# Designing a minibinder for kinesin light chain

The target is kinesin light chain from Desmophyllum pertusum, possibly a single domain of it.

Target sequence: MYIQKKIYGEKHADVGTSYNNLGVDHYRLGQYEQAQEYHEKALAIRKKNYGEEHADVAISCNNLGNDHLGLGQYDQALEYHEKALYIRRKIYGEEHARVANML

Starting binder sequence: PSEEFRFYAGTVNNARVVFEEMGRKFKKRRKNLLKDVLEQIKDDDDEDLKRLFEEAKKLLKEIEEEEAKQ

Backbone model:
């Protein structure tokens, strides 16, 4: 049975997703400090696994922007939302270049 | 609502909350943020994103009109 190998492999991917989901749950309850803590953990794991310019990193940045907005920390929220959109734009640009090279 | 809607809606809400407060440091960067959202979702067929696009356009117009008064 390959359960342990599958669990360990999925565990690395699941940890970032689990922290993200915990952060979202706390955010929806209005618990913005707790949401921020989990979203920071999700961001750290996702950066380590995927690098700075990845869709999941953009999602974590966006979630942190929302957390800071809920805390009334408007300058920090702005920085995170700017970063999230920058990453999304970089990924979009790479997608367009890849498609163009295929044709 | 879709993941894409939630992603962009957060950014639109950032600009709206700060604009409504008026006593915060409202910066041209937030206007540029709205313009970036508009550019990224302008061609999306998702109905929620189409609605968000129109909402963001309206918000940008309101911000620009208020700036013209100052």
């Amino acid at each position: 049975m390959y359960i342990q190998k599958k669990i360990y492999g999925e565990k690395h991917a699941d940890v970032g997703t689990s922290y993200n989901n915990l952060g979202v749950d706390h955010y929806r309850l209005g618990q913005y400090e707790q949401a921020q803590e989990y979203h920071e953990k999700a961001l750290a794991i996702r950066k380590k696994n995927y690098g700075e310019e990845h869709a999941d990193v953009a999602i974590s940045c966006n979630n942190l922007g929302n957390d800071h907005l809920g805390l009334g920390q408007y300058d920090q929220a702005l920085e995170y939302h700017e970063k999230a959109l920058y990453i999304r734009r970089k990924i979009y640009g790479e997608e367009h270049a890849r498609v163009a090279n295929m044709l | 609502p879709s993941e894409e809607f939630r992603f962009y809606a957060g950014t639109v809400n950032n600009a709206r909350v700060v604009f409504e407060e008026m006593g915060r440091k409202f910066k041209k960067r937030r206007k540029n943020l709205l313009k970036d959202v508009l550019e990224q979702i302008k061609d999306d067929d998702d109905e929620d994103l189409k609605r968000l696009f129109e909402e963001a356009k309206k918000l940008l117009k309101e911000i620009e009109e208020e700036e013209a008064k100052q």

All structures and binding outcomes here come from computer prediction, not from measurement.

## The first helix, the loop and the edge near R89

What happens if the starting binder takes G to S at position 10 and F to Y at position 26? The mutant is predicted to weaken binding, so the starting design remains the parent. S10, in the first helix, hydrogen-bonds to the target's N62 and N66, while loop residue Y26 meets target residues Y74, D75 and L78, where phenylalanine had no steady contact. These gains do not explain the result, though the binder's F7 does lose a backbone hydrogen bond with N62.

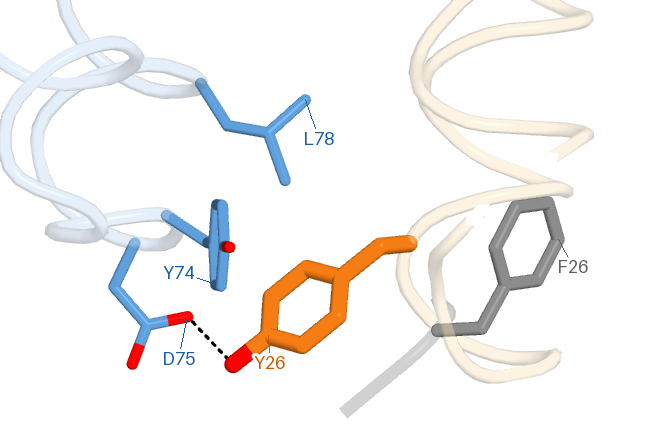
F to Y at binder position 26 beside Y74, D75 and L78, with the old side chain gray, the new one orange and the target's residues blue. Each close-up shows one of several predicted models, with close polar atoms joined by dashes; the description keeps to bonds found in a majority of the models.

How about E to K at position 21 with D to E at position 36? This pair is expected to help and becomes the parent. Position 21 only grazes the target's Y74 either way. In the second helix, E36 keeps the aspartate's contact with target L85 and its salt bridge to R89, and now also lies against R89. The longer side chain may fit better, but neither edit is tested alone.

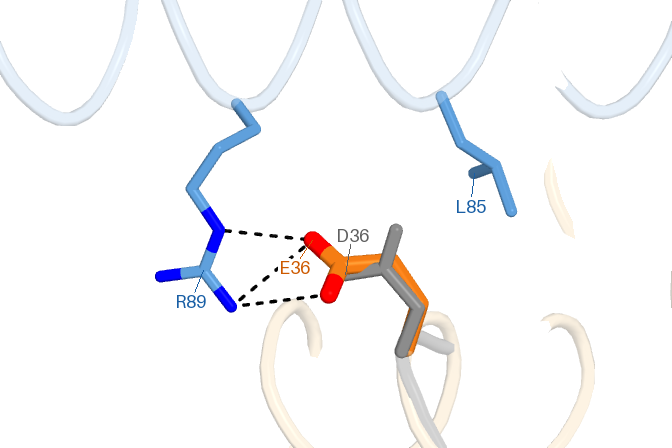
D to E at binder position 36, with target L85 and R89.

## The patch around A58 and N62

Can the binder take F to M at position 7 with E to L at position 36? The prediction is that this greatly impairs binding, and the parent stays. F7, in the first helix, covers target residues A58, I59, N62, A84 and R88. Methionine loses I59, A84 and the backbone hydrogen bond with N62. L36 still touches the target's L85 and R89 but cannot form a salt bridge. Either edit could be responsible.

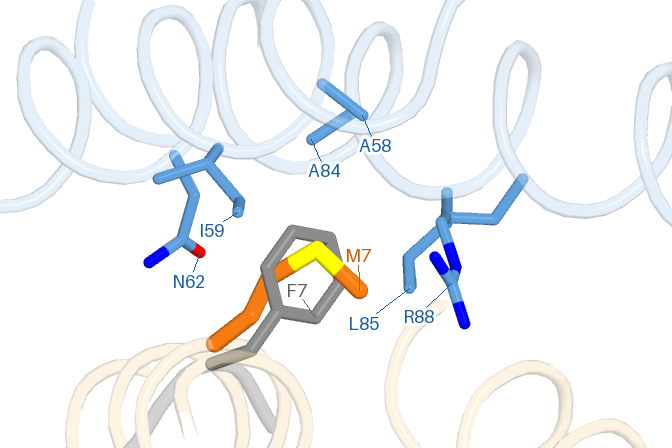
F to M at binder position 7, with target A58, I59, N62, A84, L85 and R88.

What about F to H at position 7 with N to V at position 13? These edits are expected to hurt and are dropped. H7 hydrogen-bonds to the target's R88 but gives up I59, A84 and the backbone bond with N62. V13 rests on target L69, which asparagine hardly reached. A smaller, polar ring may suit the greasy parts of the patch under position 7 poorly.

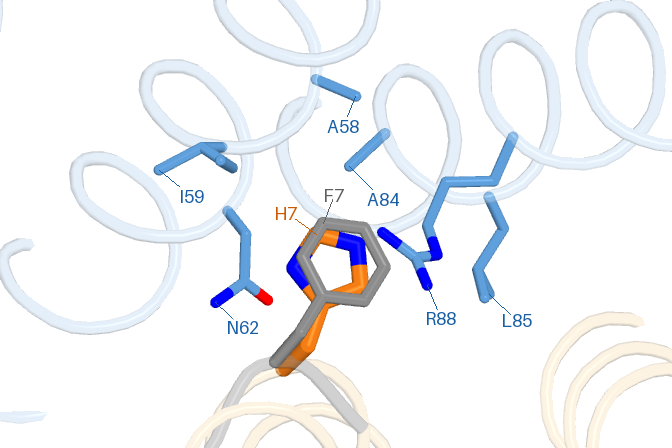
F to H at binder position 7, with target A58, I59, N62, A84, L85 and R88.

## The second helix along L78 and L85

Is there room for R to Y at position 30 and V to R at position 37? Binding is predicted to weaken sharply, leaving the parent in place. In the parent, R30 touches the target's Y74 and L78 and hydrogen-bonds to the backbone of Y74, while V37 sits on L85. The mutant cannot be placed on the target reliably, so its contacts are unknown. A long, charged residue beside L85 is one plausible problem.

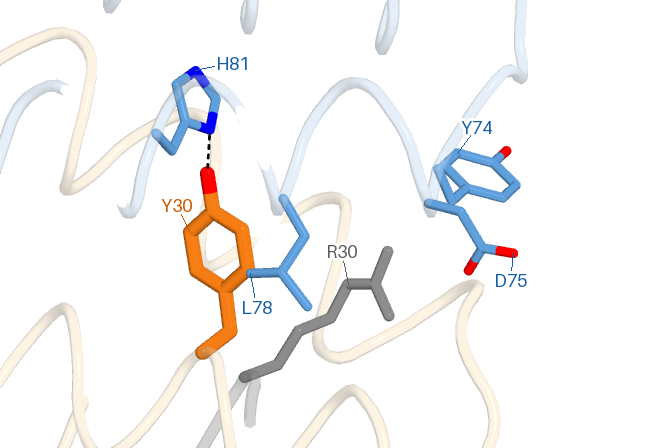
R to Y at binder position 30, with target Y74, D75, L78 and H81.

How does L to R at position 33 fare with E to D at position 39? It is predicted to impair binding and is set aside. L33 spans target residues L78, H81, E82 and L85. Arginine forms a salt bridge with E82 but leaves L78 and H81, and D39 loses a faint contact with the target's R89. The new charge pair may not repay the lost packing.

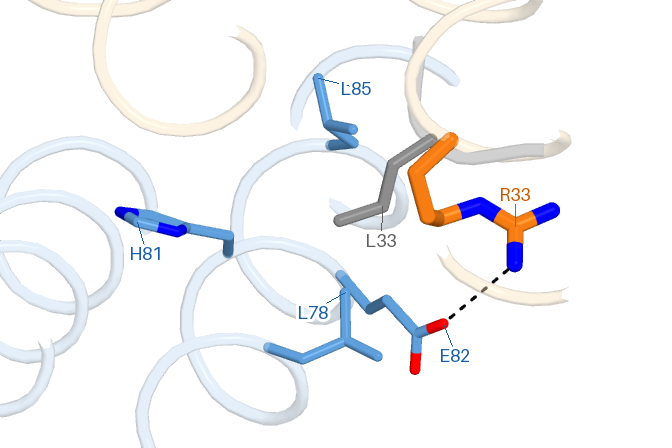
L to R at binder position 33, with target L78, H81, E82 and L85.

## The polar middle, from N62 to H81

What if G to S at position 10 comes with M to E at position 22? This mutant is predicted to strengthen binding and takes over as parent. Serine supplies the hydroxyl that glycine lacks, again bonding to the target's N62 and N66. In the loop, E22 settles against target Y74, which methionine only brushed. The same serine appeared in a mutant that fared worse, so its hydrogen bonds alone do not decide the outcome.

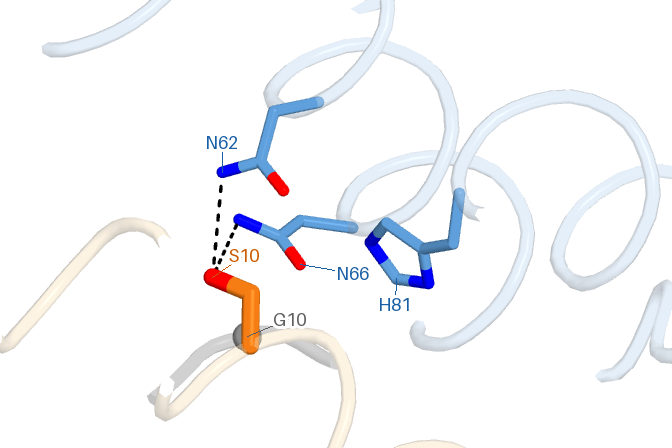
G to S at binder position 10, with target N62, N66 and H81.

Where do N to T at position 14 and F to Y at position 26 lead? They are predicted to improve binding, and both enter the parent. T14 keeps the asparagine's packing on target L69 and H81 and its hydrogen bond to H81, losing a bond to the backbone of A77. The binder's T11 now also touches and hydrogen-bonds to H81. Y26 adds target L78 to the phenylalanine's contact with D75. The compact threonine may let the helix sit more snugly, though the edits cannot be separated here.

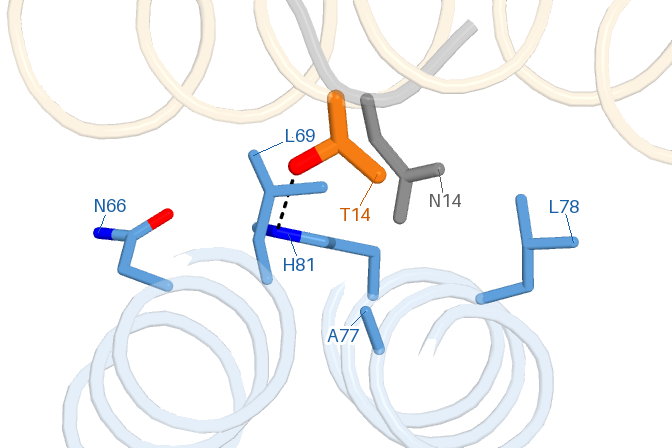
N to T at binder position 14, with target N66, L69, A77, L78 and H81.

## Around I59, R88 and the neighboring helix faces

What follows from F to I at position 7 and E to G at position 36? Predicted binding hardly moves, and the parent is kept. I7 holds on to the target's A58, I59 and N62, trades A84 for R88 and loses the backbone bond with N62. G36 has no salt bridge to R89 and scarcely reaches L85. Neither an aromatic ring at 7 nor that salt bridge seems essential in this parent.

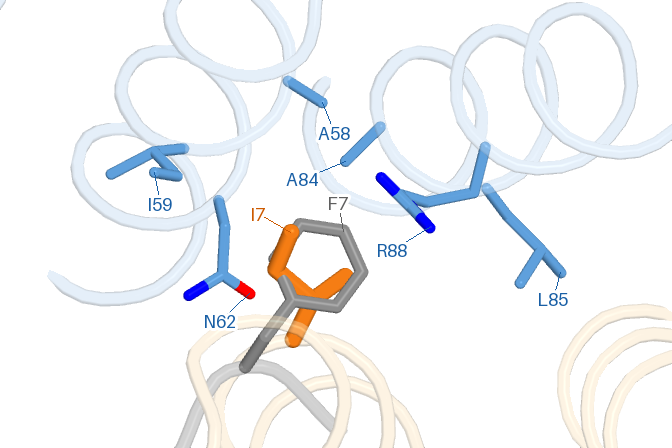
F to I at binder position 7, with target A58, I59, N62, A84, L85 and R88.

Do E to P at position 3 and E to A at position 4 matter? They are expected neither to help nor to hurt, so the parent stands. At the start of the first helix, P3 loses the contact with target I59 and A4 loses the salt bridge with R88. The binder's Y8 picks up contact with R88. Exposed salt bridges compete with water, which may be why this one appears dispensable.

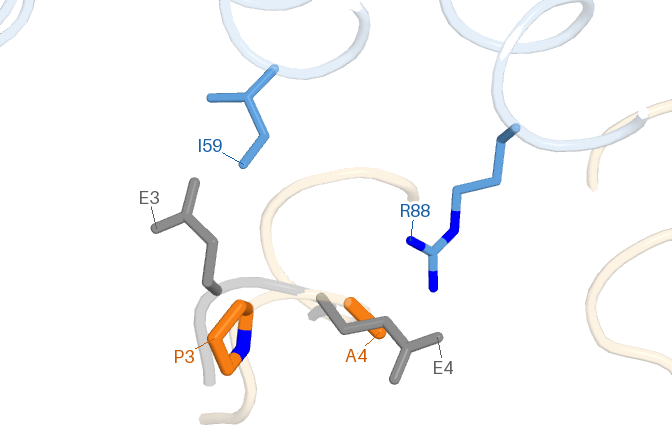
E to A at binder position 4 and E to P at position 3, with target I59 and R88.

And Y to E at position 8 with R to H at position 29? This combination is expected to hurt badly and is discarded. E8 exchanges the tyrosine's packing on target L85 for a salt bridge with R88, while the binder's E4 loses its own. R29, in the second helix, bridges the target's D75 and E82 and lies across L78. The shorter, mostly neutral histidine makes no lasting contact. Losing that double salt bridge is a likely cost, although E8 may contribute.

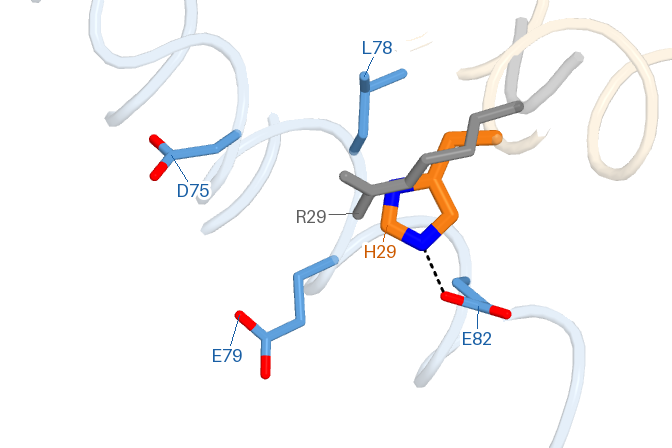
R to H at binder position 29, with target D75, L78, E79 and E82.

Will the interface accept F to Y at position 7 and L to Y at position 33? The mutant is predicted to weaken binding severely, and the parent is unchanged. Y7 gains contact with the target's R88 and a hydrogen bond to the backbone of A84, but leaves I59. Y33 trades target H81 for L78, and the binder's T11 stops packing on H81. The added bulk may disturb the fit, though these modest shifts do not explain so large a drop.

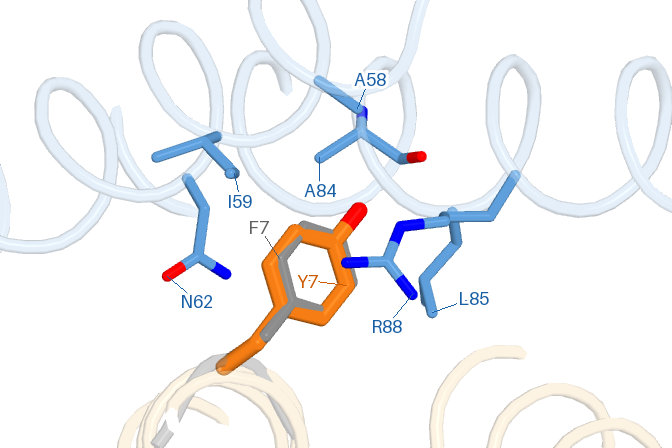
F to Y at binder position 7, with target A58, I59, N62, A84, L85 and R88.

## The loop near D75 and its neighbors on L78

Are hydroxyls needed, judging by Y to F at position 8 and Y to F at position 26? Predicted binding is about the same, and the parent keeps its tyrosines. F8 stays on the target's L85 and adds R88, while F26 stays on D75 and L78 and adds Y74. The rings seem to suffice. This also hints that T14 mattered more than Y26 when those two arrived together.

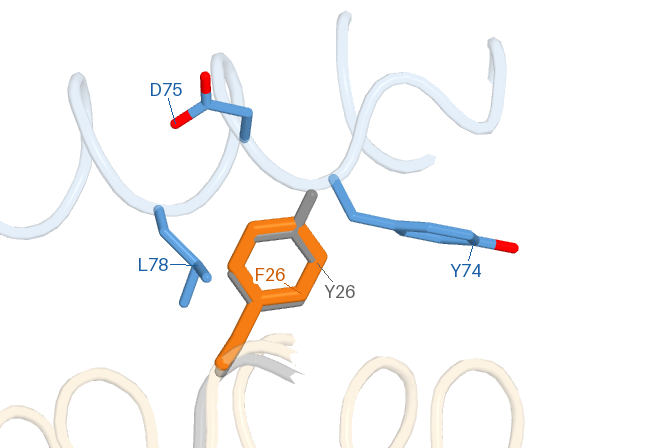
Y to F at binder position 26, with target Y74, D75 and L78.

What of smaller rings, with Y to H at position 8 and Y to H at position 26? No real change in binding is expected, and neither edit is adopted. H8 only skims the target's L85 and R88, suggesting that close packing there is optional. H26 still lies on target L78 and hydrogen-bonds to D75, so a polar ring can apparently serve in the loop.

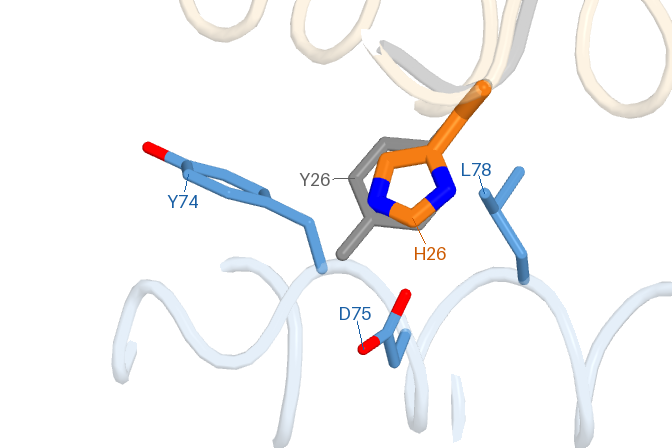
Y to H at binder position 26, with target Y74, D75 and L78.

What comes of Y to G at position 26 with L to K at position 33? These edits are predicted to impair binding heavily and go no further. G26 has no side chain to rest on the target's D75 and L78. K33 reaches L78 and forms a salt bridge with E82 but abandons H81 and L85. The binder's T11 also loses its hydrogen bonds to N62 and H81. As with arginine, a charge at 33 may be a poor substitute for nonpolar packing, though the missing ring could matter too.

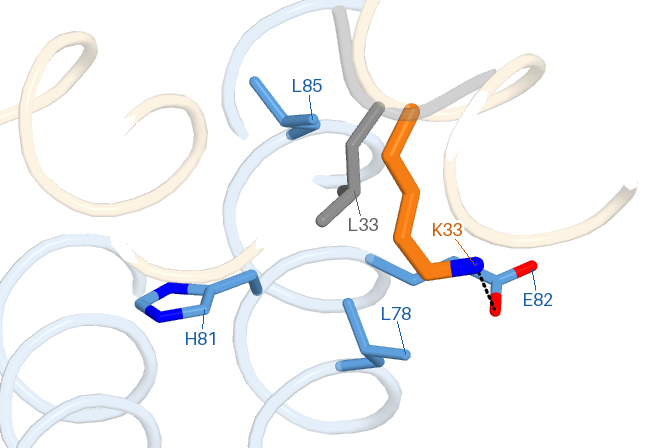
L to K at binder position 33, with target L78, H81, E82 and L85.

## The flanks of L85

How does F to M at position 7 behave alongside L to I at position 33? It leaves predicted binding essentially level, and the parent is retained. M7 again loses the target's I59 and A84, but touches R88 and this time keeps the backbone bond with N62. I33 contacts only target L85, so leucine's H81 and E82 contacts seem expendable. Methionine's earlier poor showing may reflect its partner L36 or the different parent.

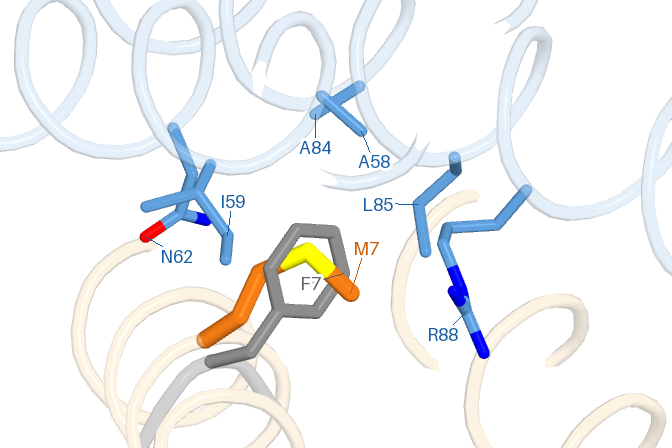
F to M at binder position 7, with target A58, I59, N62, A84, L85 and R88.

Does charge count, given E to Q at position 3 and E to Q at position 36? The expected effect on binding is negligible, and the parent stays. Q3 still touches the target's I59, and Q36 still touches L85 while losing the salt bridge to R89. As with glycine at 36, that bridge appears to contribute little.

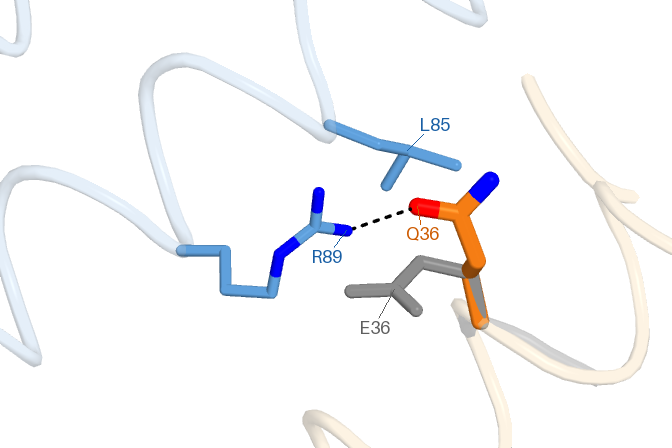
E to Q at binder position 36, with target L85 and R89.

## What this target wants from a binder

The best design overall is the current parent, which carries S10, T14, K21, E22, Y26 and E36. It is predicted to bind far better than the starting design, with a confidently modelled interface.

Final binder sequence: PSEEFRFYASTVNTARVVFEKEGRKYKKRRKNLLKEVLEQIKDDDDEDLKRLFEEAKKLLKEIEEEEAKQ

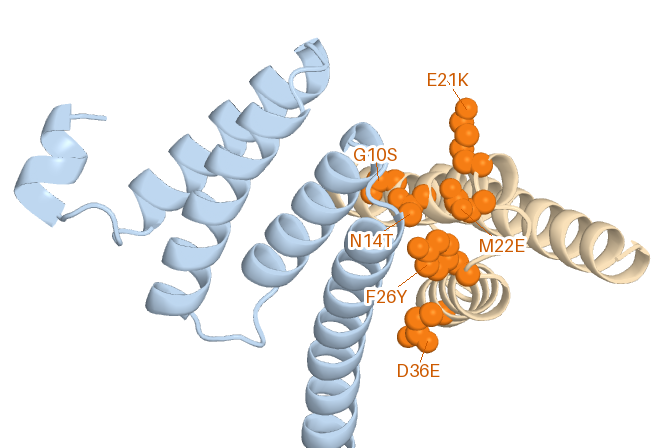
The whole final complex, with the target pale blue, the binder pale orange and the side chains that differ from the start as orange spheres.

The predictions favor small hydroxyl side chains in the middle of the binder's first helix, where S10, T11 and T14 hydrogen-bond to the target's N62 and H81. On either side they favor nonpolar packing: phenylalanine, isoleucine or, depending on context, methionine at binder position 7 over target A58, and leucine or isoleucine at 33 with valine at 37 over target L85.

Near the target's L78, they favor a ring at binder position 26, whether tyrosine, phenylalanine or histidine, and an arginine at 29 that reaches both D75 and E82. The binder's R30 is also worth keeping. Salt bridges from positions 4 and 36 to the target's R88 and R89 look optional.

Because the edits come in pairs, each warning is an inference. The predictions lean against charged or bulky aromatic residues at 33, histidine or tyrosine at 7, glutamate at 8, glycine at 26, leucine at 36 and arginine at 37. Above all, they discourage giving up nonpolar packing just to gain a new salt bridge.